# Design review: a minibinder for methionine–tRNA ligase

The target is methionine–tRNA ligase.

Target sequence: MKYAPIKPEITFDDFAKVDIRVGKIVEVSEVAKSDKLMKLTVDFGDHTRSILAGIKQERDDPKEIEGKQALFVVNLPERKMAGEVSQGMLFDIGYEDKLQPCLACPENEMPNGARAG

Starting binder: QKLFDSPEFQKLLKQLRKDLFNYEKSGYQTDDLQKLDAAGEKLKDAIMKKYKDAKLEAAFQDAYYDLPNGYGNGKGDPQEKFDAFEAFFKRVLQ

Folding the sequences together gives this model.
């Protein structure tokens, strides 16, 4: 494996701006007009979100991740993709390195909405 | 074929390219991504106005999803990605 170069140095203030939370994936549904995107309904404890992720072809059955907890960035602007609105970003592993991607998950079950970092 | 070569479509394609490179130069700024996404929607609308084909619409969405770097869709050379995007639609919009 050839690793990507480490990104330029940031300050702690830059890092502290990113809000990463545990969410439970309660539903994985189809996105019309896309062979790459799935819609995740994600429970953050005090609210839910719809989050689009390009995971459709990563697994034989994308619905297998229903019920799992994963990490999400929750303070990005909403983005319309394939006729749907995404309210966050799945914080996955491997996509940038062209590996078979996988979820970044808490070690043990945590309360939905718990902060990472 | 006629759509791809039309002055109007070529103008939309040039605007998409410009917005893509501005987004890359800005270091993936949200305002530039919004402009890029708006340019992508205009191009899609022009295609869908002439061809009401669900498979073509899905192909556009998937090709466009890969075009901007960041936001979970990985990194690539913007010029190579745009050239591939353009070549694909040059072929399929005959």
């Amino acid at each position: 494996m050839k690793y990507a170069p480490i990104k330029p140095e940031i300050t702690f203030d830059d890092f502290a701006k990113v809000d990463i939370r545990v969410g439970k994936i309660v539903e994985v549904s189809e996105v019309a007009k896309s062979d790459k995107l799935m819609k995740l309904t994600v429970d953050f404890g005090d609210h839910t979100r719809s989050i689009l992720a390009g995971i459709k072809q990563e697994r034989d059955d994308p619905k297998e991740i229903e019920g799992k907890q994963a990490l999400f960035v929750v303070n990005l602007p909403e983005r319309k993709m394939a006729g749907e609105v995404s309210q966050g970003m799945l914080f996955d592993i491997g996509y940038e390195d062209k590996l078979q991607p996988c979820l970044a998950c808490p070690e043990n079950e945590m309360p939905n909405g718990a902060r990472a970092g | 074929q006629k759509l791809f070569d039309s002055p109007e479509f070529q103008k939309l394609l040039k605007q998409l390219r410009k917005d893509l490179f501005n987004y890359e130069k800005s270091g993936y700024q949200t305002d530039d991504l919004q402009k890029l996404d708006a340019a992508g929607e205009k191009l899609k609308d022009a295609i869908m106005k002439k061809y009401k084909d669900a498979k073509l619409e899905a192909a556009f969405q998937d090709a466009y999803y890969d075009l901007p770097n960041g936001y979970g869709n990985g990194k690539g050379d913007p010029q190579e990605k745009f050239d591939a995007f353009e070549a694909f639609f040059k072929r399929v919009l005959q």

All structures and substitution effects come from a prediction model, and none is measured.

## Around target R79 and K33–D35

Step 1 makes D37A, Y65E and Y71F in the starting binder, the initial baseline. Binder D37 forms a salt bridge with target R79, and Y65 rests against target K36, L37, G54 and M81. Binder Y71 contacts target L76 and R79 and hydrogen-bonds to the target's P77 backbone.

Per the model, the trio probably lowers affinity, so it is dropped. The variant has no reliable pose. Removing a salt bridge, placing a charge against nonpolar residues and deleting a hydroxyl could each contribute.

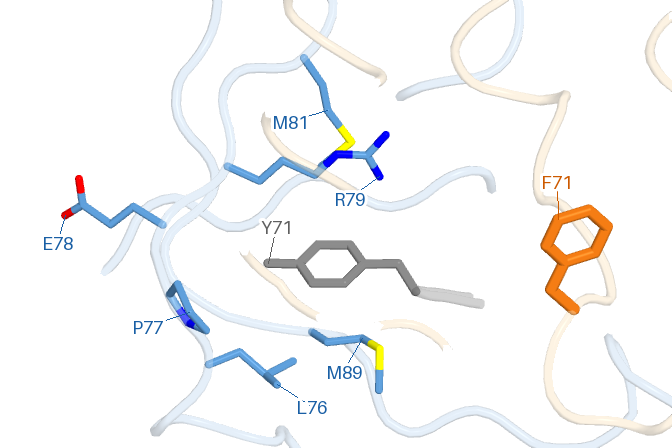
Y71F overlaid on the earlier pose near target L76, P77 and R79, with the old side chain gray, the new one orange and target residues blue. These views use one predicted model apiece and draw its polar contacts as dashes; the text goes by what most predictions agree on, which may be fewer bonds.

Step 2 makes A58I in helix 3 and N73R in the following loop. Binder A58 only grazes target K33 and S34, as N73 does target Y95. Relative to the baseline, the pair makes the predicted interaction much stronger, and both are kept.

Binder I58 lies along target K33, S34 and D35, while R73 contacts target M89 and forms a salt bridge with target D92. Binder Q61 loses target K33. Both longer side chains seem to reach underused surface, though their contributions cannot be separated.

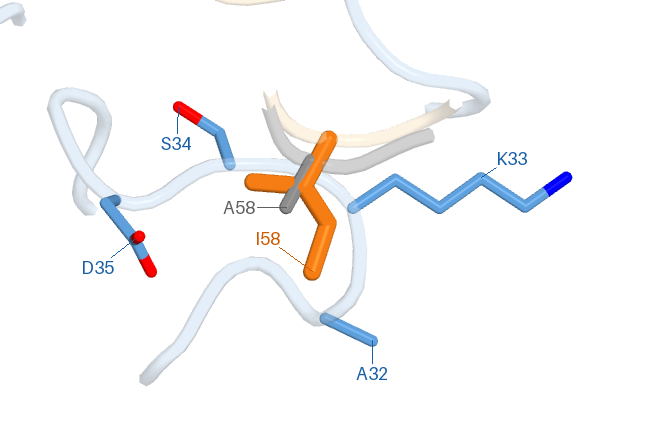
A58I beside target A32, K33, S34 and D35.

## Helix 3 against target M81 and A82

Step 3 makes T30A, K49A and Q61W. Binder T30 touches target P77, K49 has no lasting target contact, and Q61 sits against target A82, hydrogen-bonding to its backbone. For this variant, the interface is predicted to bind about as before, and the baseline stays.

Binder W61 covers target M81 and A82 without the hydrogen bond, and A30 only brushes target P77. Added nonpolar contact may roughly offset what is lost.

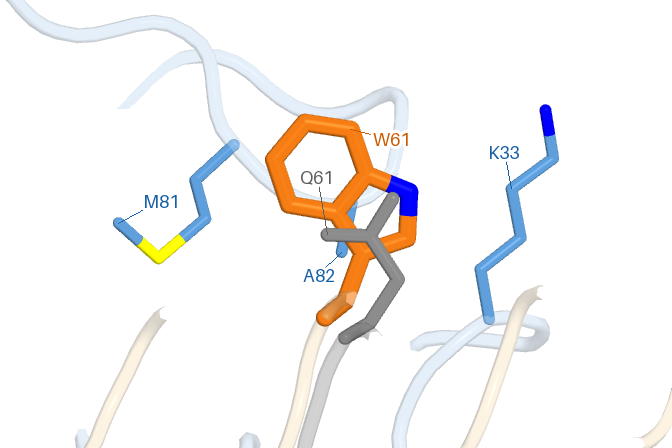
Q61W with target K33, M81 and A82.

Step 4 pairs Q61W with P68M, replacing the glutamine on target A82 and a loop proline that skims target R79. Per the model, the pair probably leaves affinity about unchanged, and neither is adopted. Binder W61 again covers target M81 and A82, while M68 hardly reaches target R79. Tryptophan again looks like an even trade.

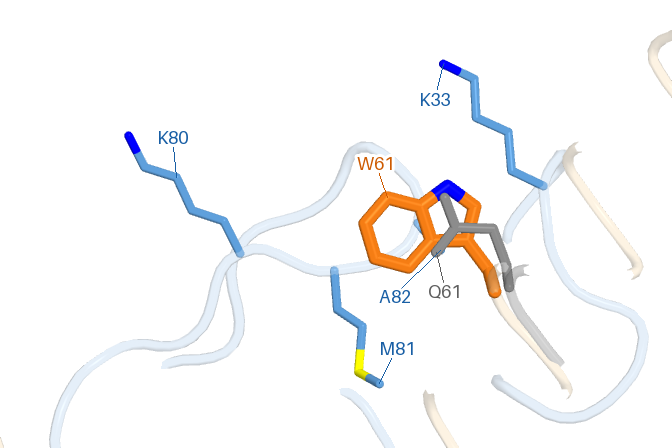
Q61W near target K33, K80, M81 and A82.

Step 5 combines T30A and Q61W, at the contacts with target P77 and A82, with Y65V. Binder Y65 currently touches target L37, G54 and M81 and hydrogen-bonds to the G54 backbone. Relative to the baseline, the set makes the modelled interaction stronger, and all three carry forward.

Binder V65 retains target L37 and M81, W61 covers target M81 and A82, and A30 rests on target P77. Binder R73 gains a salt bridge with target E58. Since the other two substitutions appear in neutral variants, Y65V is the likeliest contributor, though it is not isolated. A compact side chain may fit better one helical turn from the bulky tryptophan.

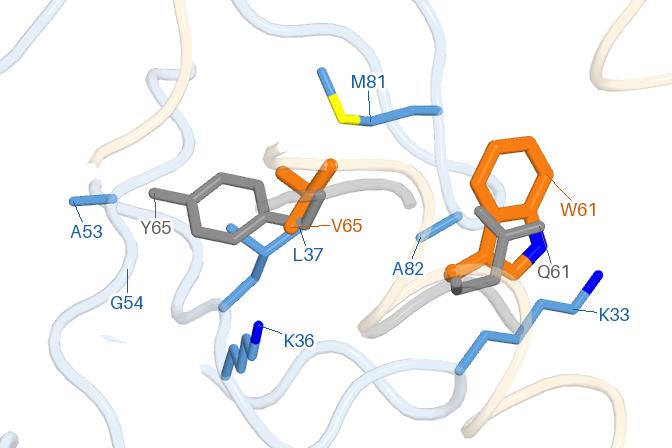
Y65V and Q61W facing target L37, G54, M81 and A82.

## Charged contacts and the patch at target L37 and L52

Step 6 makes E57D and K75L. Binder E57 lies against target K33 in a salt bridge, and K75 just reaches target E96. For this variant, the interface is predicted to bind much worse, and both are discarded.

Binder D57 keeps the bridge and L75 contacts target E96, but I58 loses target D35 and Y71 loses target L76. The shorter acid may strain the fit, and leucine offers no positive charge to complement a glutamate.

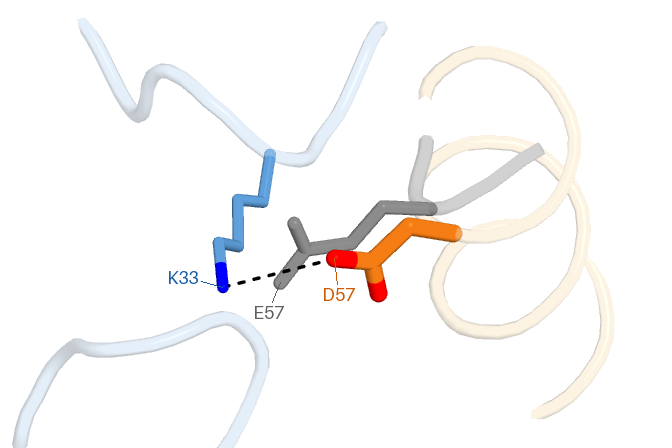
E57D beside target K33.

Step 7 makes Q34H in helix 2 and G72F in the loop, where neither original residue contacts the target consistently. Per the model, the pair probably boosts affinity, and it joins the baseline.

Binder H34 hydrogen-bonds to the backbone of target E78, F72 settles onto target L37, L52 and M81, and binder Y64 also picks up target M81. Covering this hydrophobic patch with a ring is a plausible gain, as is the new hydrogen bond.

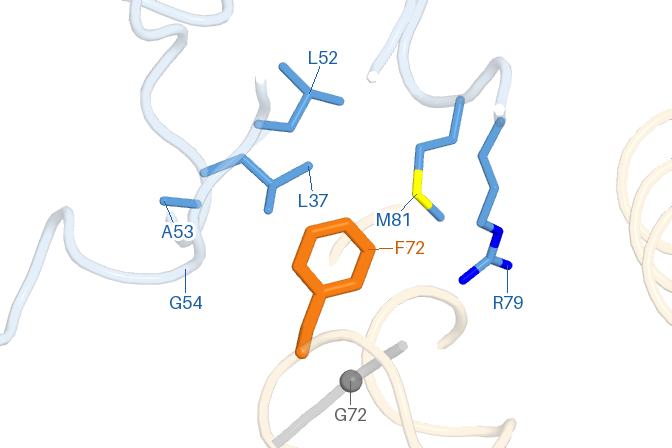
G72F with target L37, L52, A53 and M81.

Step 8 makes D37E and D62E. Binder D37 pairs with target R79. Binder D62 nestles against target S34, D35 and K36, hydrogen-bonding to the serine and to the backbone of the other two. Relative to the baseline, the substitutions make the predicted interaction much weaker, and both aspartates stay.

No dependable pose emerges. Because charge is conserved, length is the likely problem: an extra methylene could push either carboxylate out of register with its partners.

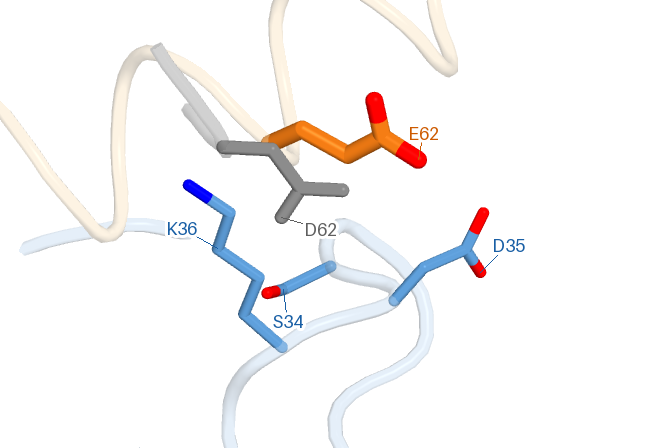
D62E overlaid on the earlier pose beside target S34, D35 and K36.

## The loop after helix 3

Step 9 makes Q29A, P68M and N69D. Binder Q29 and N69 have no persistent target partners, and P68 grazes target R79. For this variant, the interface is expected to bind worse, so the baseline holds.

Binder M68 now leans on target R79, D69 hydrogen-bonds to target Y95, and A29 stays unengaged. However, binder D62 loses a backbone hydrogen bond to target K36, V65 loses target M81, and Y71 loses target L76. The new loop contacts may come at the expense of more useful ones.

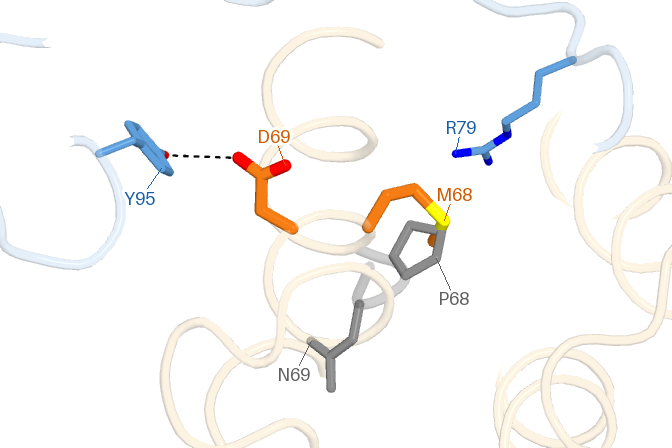
P68M and N69D with target R79 and Y95.

Step 10 makes A30L, F72I and K75H. Binder A30 touches target P77, F72 covers target L37, L52 and M81, and K75 brushes target E96. Per the model, the set probably lowers affinity, and it is not kept.

Binder L30 still meets target P77 and H75 contacts target E96, but I72 misses target L37 and H34 loses its bond to target E78. Isoleucine may cover the patch too sparsely, while leucine may nudge helix 2.

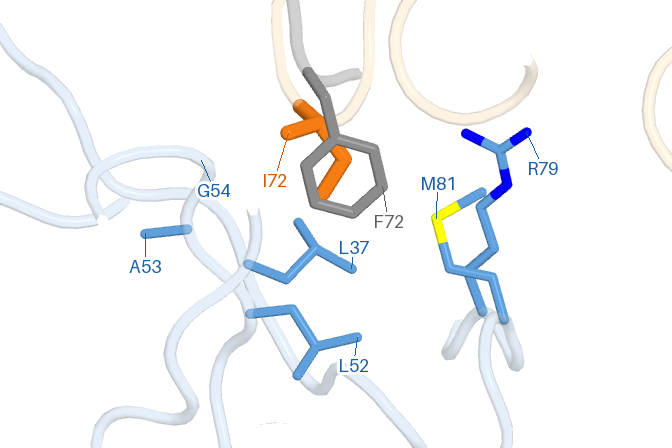
F72I facing target L37, L52 and M81.

## The interface margins and the supporting helices

Step 11 makes L12E, Y28G and A39S, all at binder positions without stable target contact. Relative to the baseline, they make the computed interaction stronger, and all are retained. Binder G28 comes just within reach of target P77, while E12 and S39 remain unengaged. The contacts do not explain the gain.

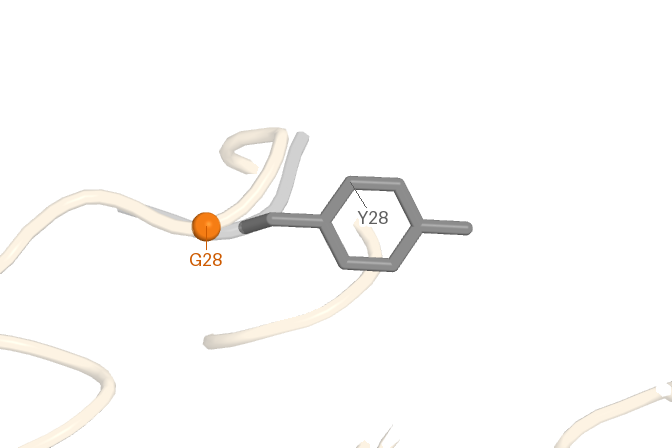
Y28G, with no target residue near enough to draw.

Step 12 makes N22D in helix 1, N69D in the loop and E86S in helix 4. None of the original residues holds a target contact. For this variant, the interface is predicted to bind much worse, and the set is dropped. The replacements form no lasting contacts either, leaving the loss unexplained.

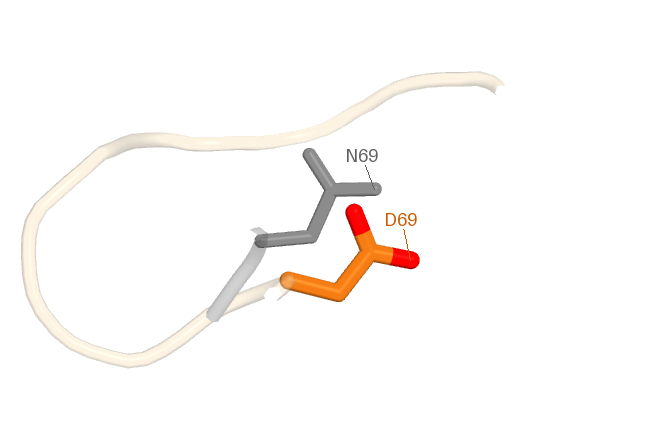
N69D, with no target residue within drawing range.

Step 13 makes P68M, N69D and F89L. Binder P68 skims target R79, while N69 and the helix 4 residue F89 have no regular target partner. Per the model, the trio probably lowers affinity sharply, and the baseline stands.

Binder M68 meets target R79, D69 touches and hydrogen-bonds to target Y95, and L89 remains off the interface. Binder D62 loses a backbone bond to target K36, and Y71 loses both target L76 and its bond to target P77. Replacing the rigid proline and its neighbour may rearrange the loop.

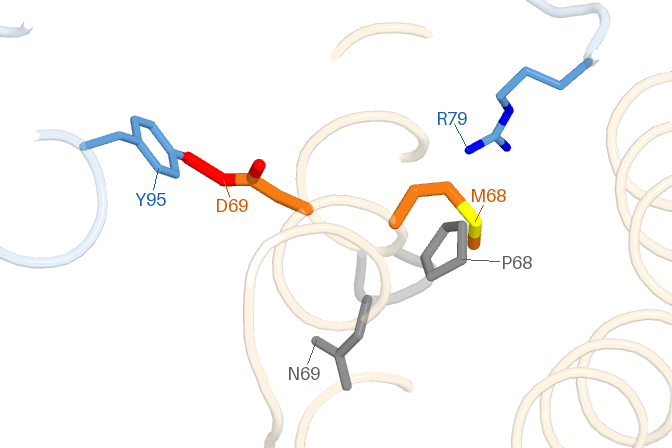
P68M and N69D near target R79 and Y95.

Step 14 makes A46L and M48Q at helix 2 positions that do not engage the target. Relative to the baseline, the pair makes the predicted interaction weaker, and neither is kept. The new residues do not engage it either, so any cause is presumably indirect, perhaps altered packing within the binder.

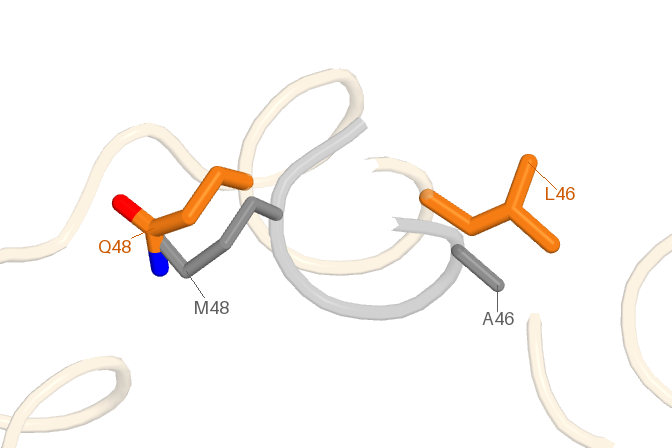
A46L and M48Q, with no target residue close enough to show.

Step 15 makes only P68M and N69D, replacing the proline that grazes target R79 and the unpartnered asparagine. For this variant, the modelled interface binds worse, and the baseline is unchanged.

Binder M68 and F72 gain contact with target R79, and D69 scarcely reaches target Y95. Binder D62 and Y71 suffer the same losses as in step 13. That step differs only by F89L, which suggests the leucine adds a penalty, possibly through the binder's core. Every variant containing N69D fares worse, whereas P68M is tolerated in step 4, making the aspartate the stronger suspect here.

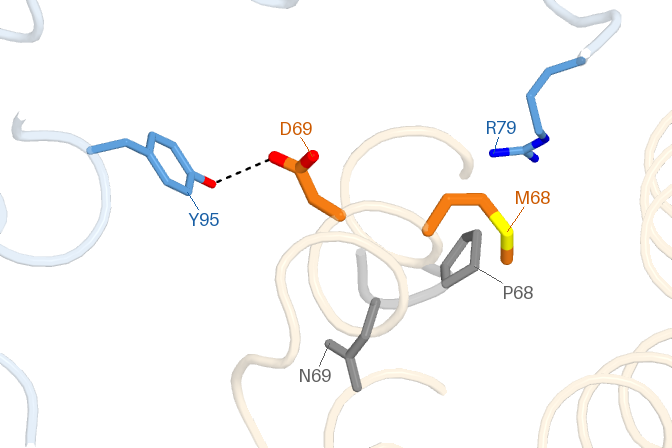
P68M and N69D alongside target R79 and Y95.

## The hydrophobic surface at target L37 and M81

Step 16 makes V65F and F72V. Binder V65 touches target L37 and M81, and F72 spans target L37, L52, A53 and M81. Per the model, the swap probably lowers affinity greatly, and it is rejected.

Binder F65 adds target A82, but V72 retains only target M81, and D62 loses its bond to the backbone of target K36. A ring on the helix apparently cannot replace the one reaching from the loop.

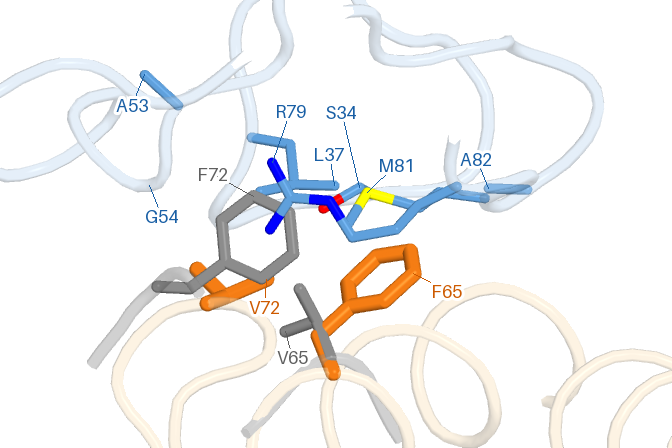
F72V and V65F with target L37, A53, M81 and A82.

## What the target wants from a binder

The best design is the baseline from step 11, carrying L12E, Y28G, T30A, Q34H, A39S, A58I, Q61W, Y65V, G72F and N73R. Its interface is modelled with confidence, and it is predicted to bind far better than the start.

Final binder: QKLFDSPEFQKELKQLRKDLFNYEKSGGQADDLHKLDASGEKLKDAIMKKYKDAKLEIAFWDAYVDLPNGYFRGKGDPQEKFDAFEAFFKRVLQ

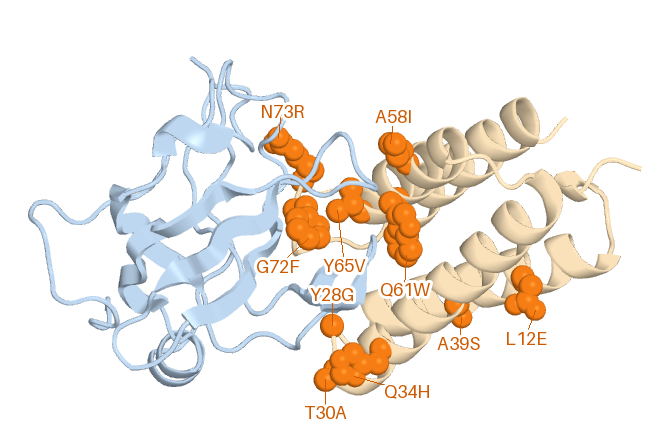
The final complex, with the target pale blue, the binder pale orange and side chains that differ from the start as orange spheres.

The predictions favor hydrophobic cover over target L37, L52, A53 and M81, with an aromatic ring at binder position 72 and a compact valine at 65. Binder W61 is accommodated on target M81 and A82, I58 supplies nonpolar bulk along target K33–D35, and A30, L33 and Y71 cover the target's L76–R79 stretch.

Around this centre, they favor polar side chains of matching charge and reach. Binder D37, E57 and D66 pair with target R79, K33 and K36, respectively. Binder R73 and K75 end up paired with target E58 and E96. Binder D62 hydrogen-bonds to the target's S34–K36 loop, and H34 to the backbone of target E78.

The predictions disfavor variants that alter acid length at binder positions 37, 57 or 62, shrink F72, replace K75, or put an acid at 65 or 69. They also disfavor F89L and the A46L/M48Q pair, away from the interface. Most of these preferences rest on grouped substitutions, so individual assignments remain tentative. New loop contacts appear to be a poor trade when they disturb binder D62 and Y71.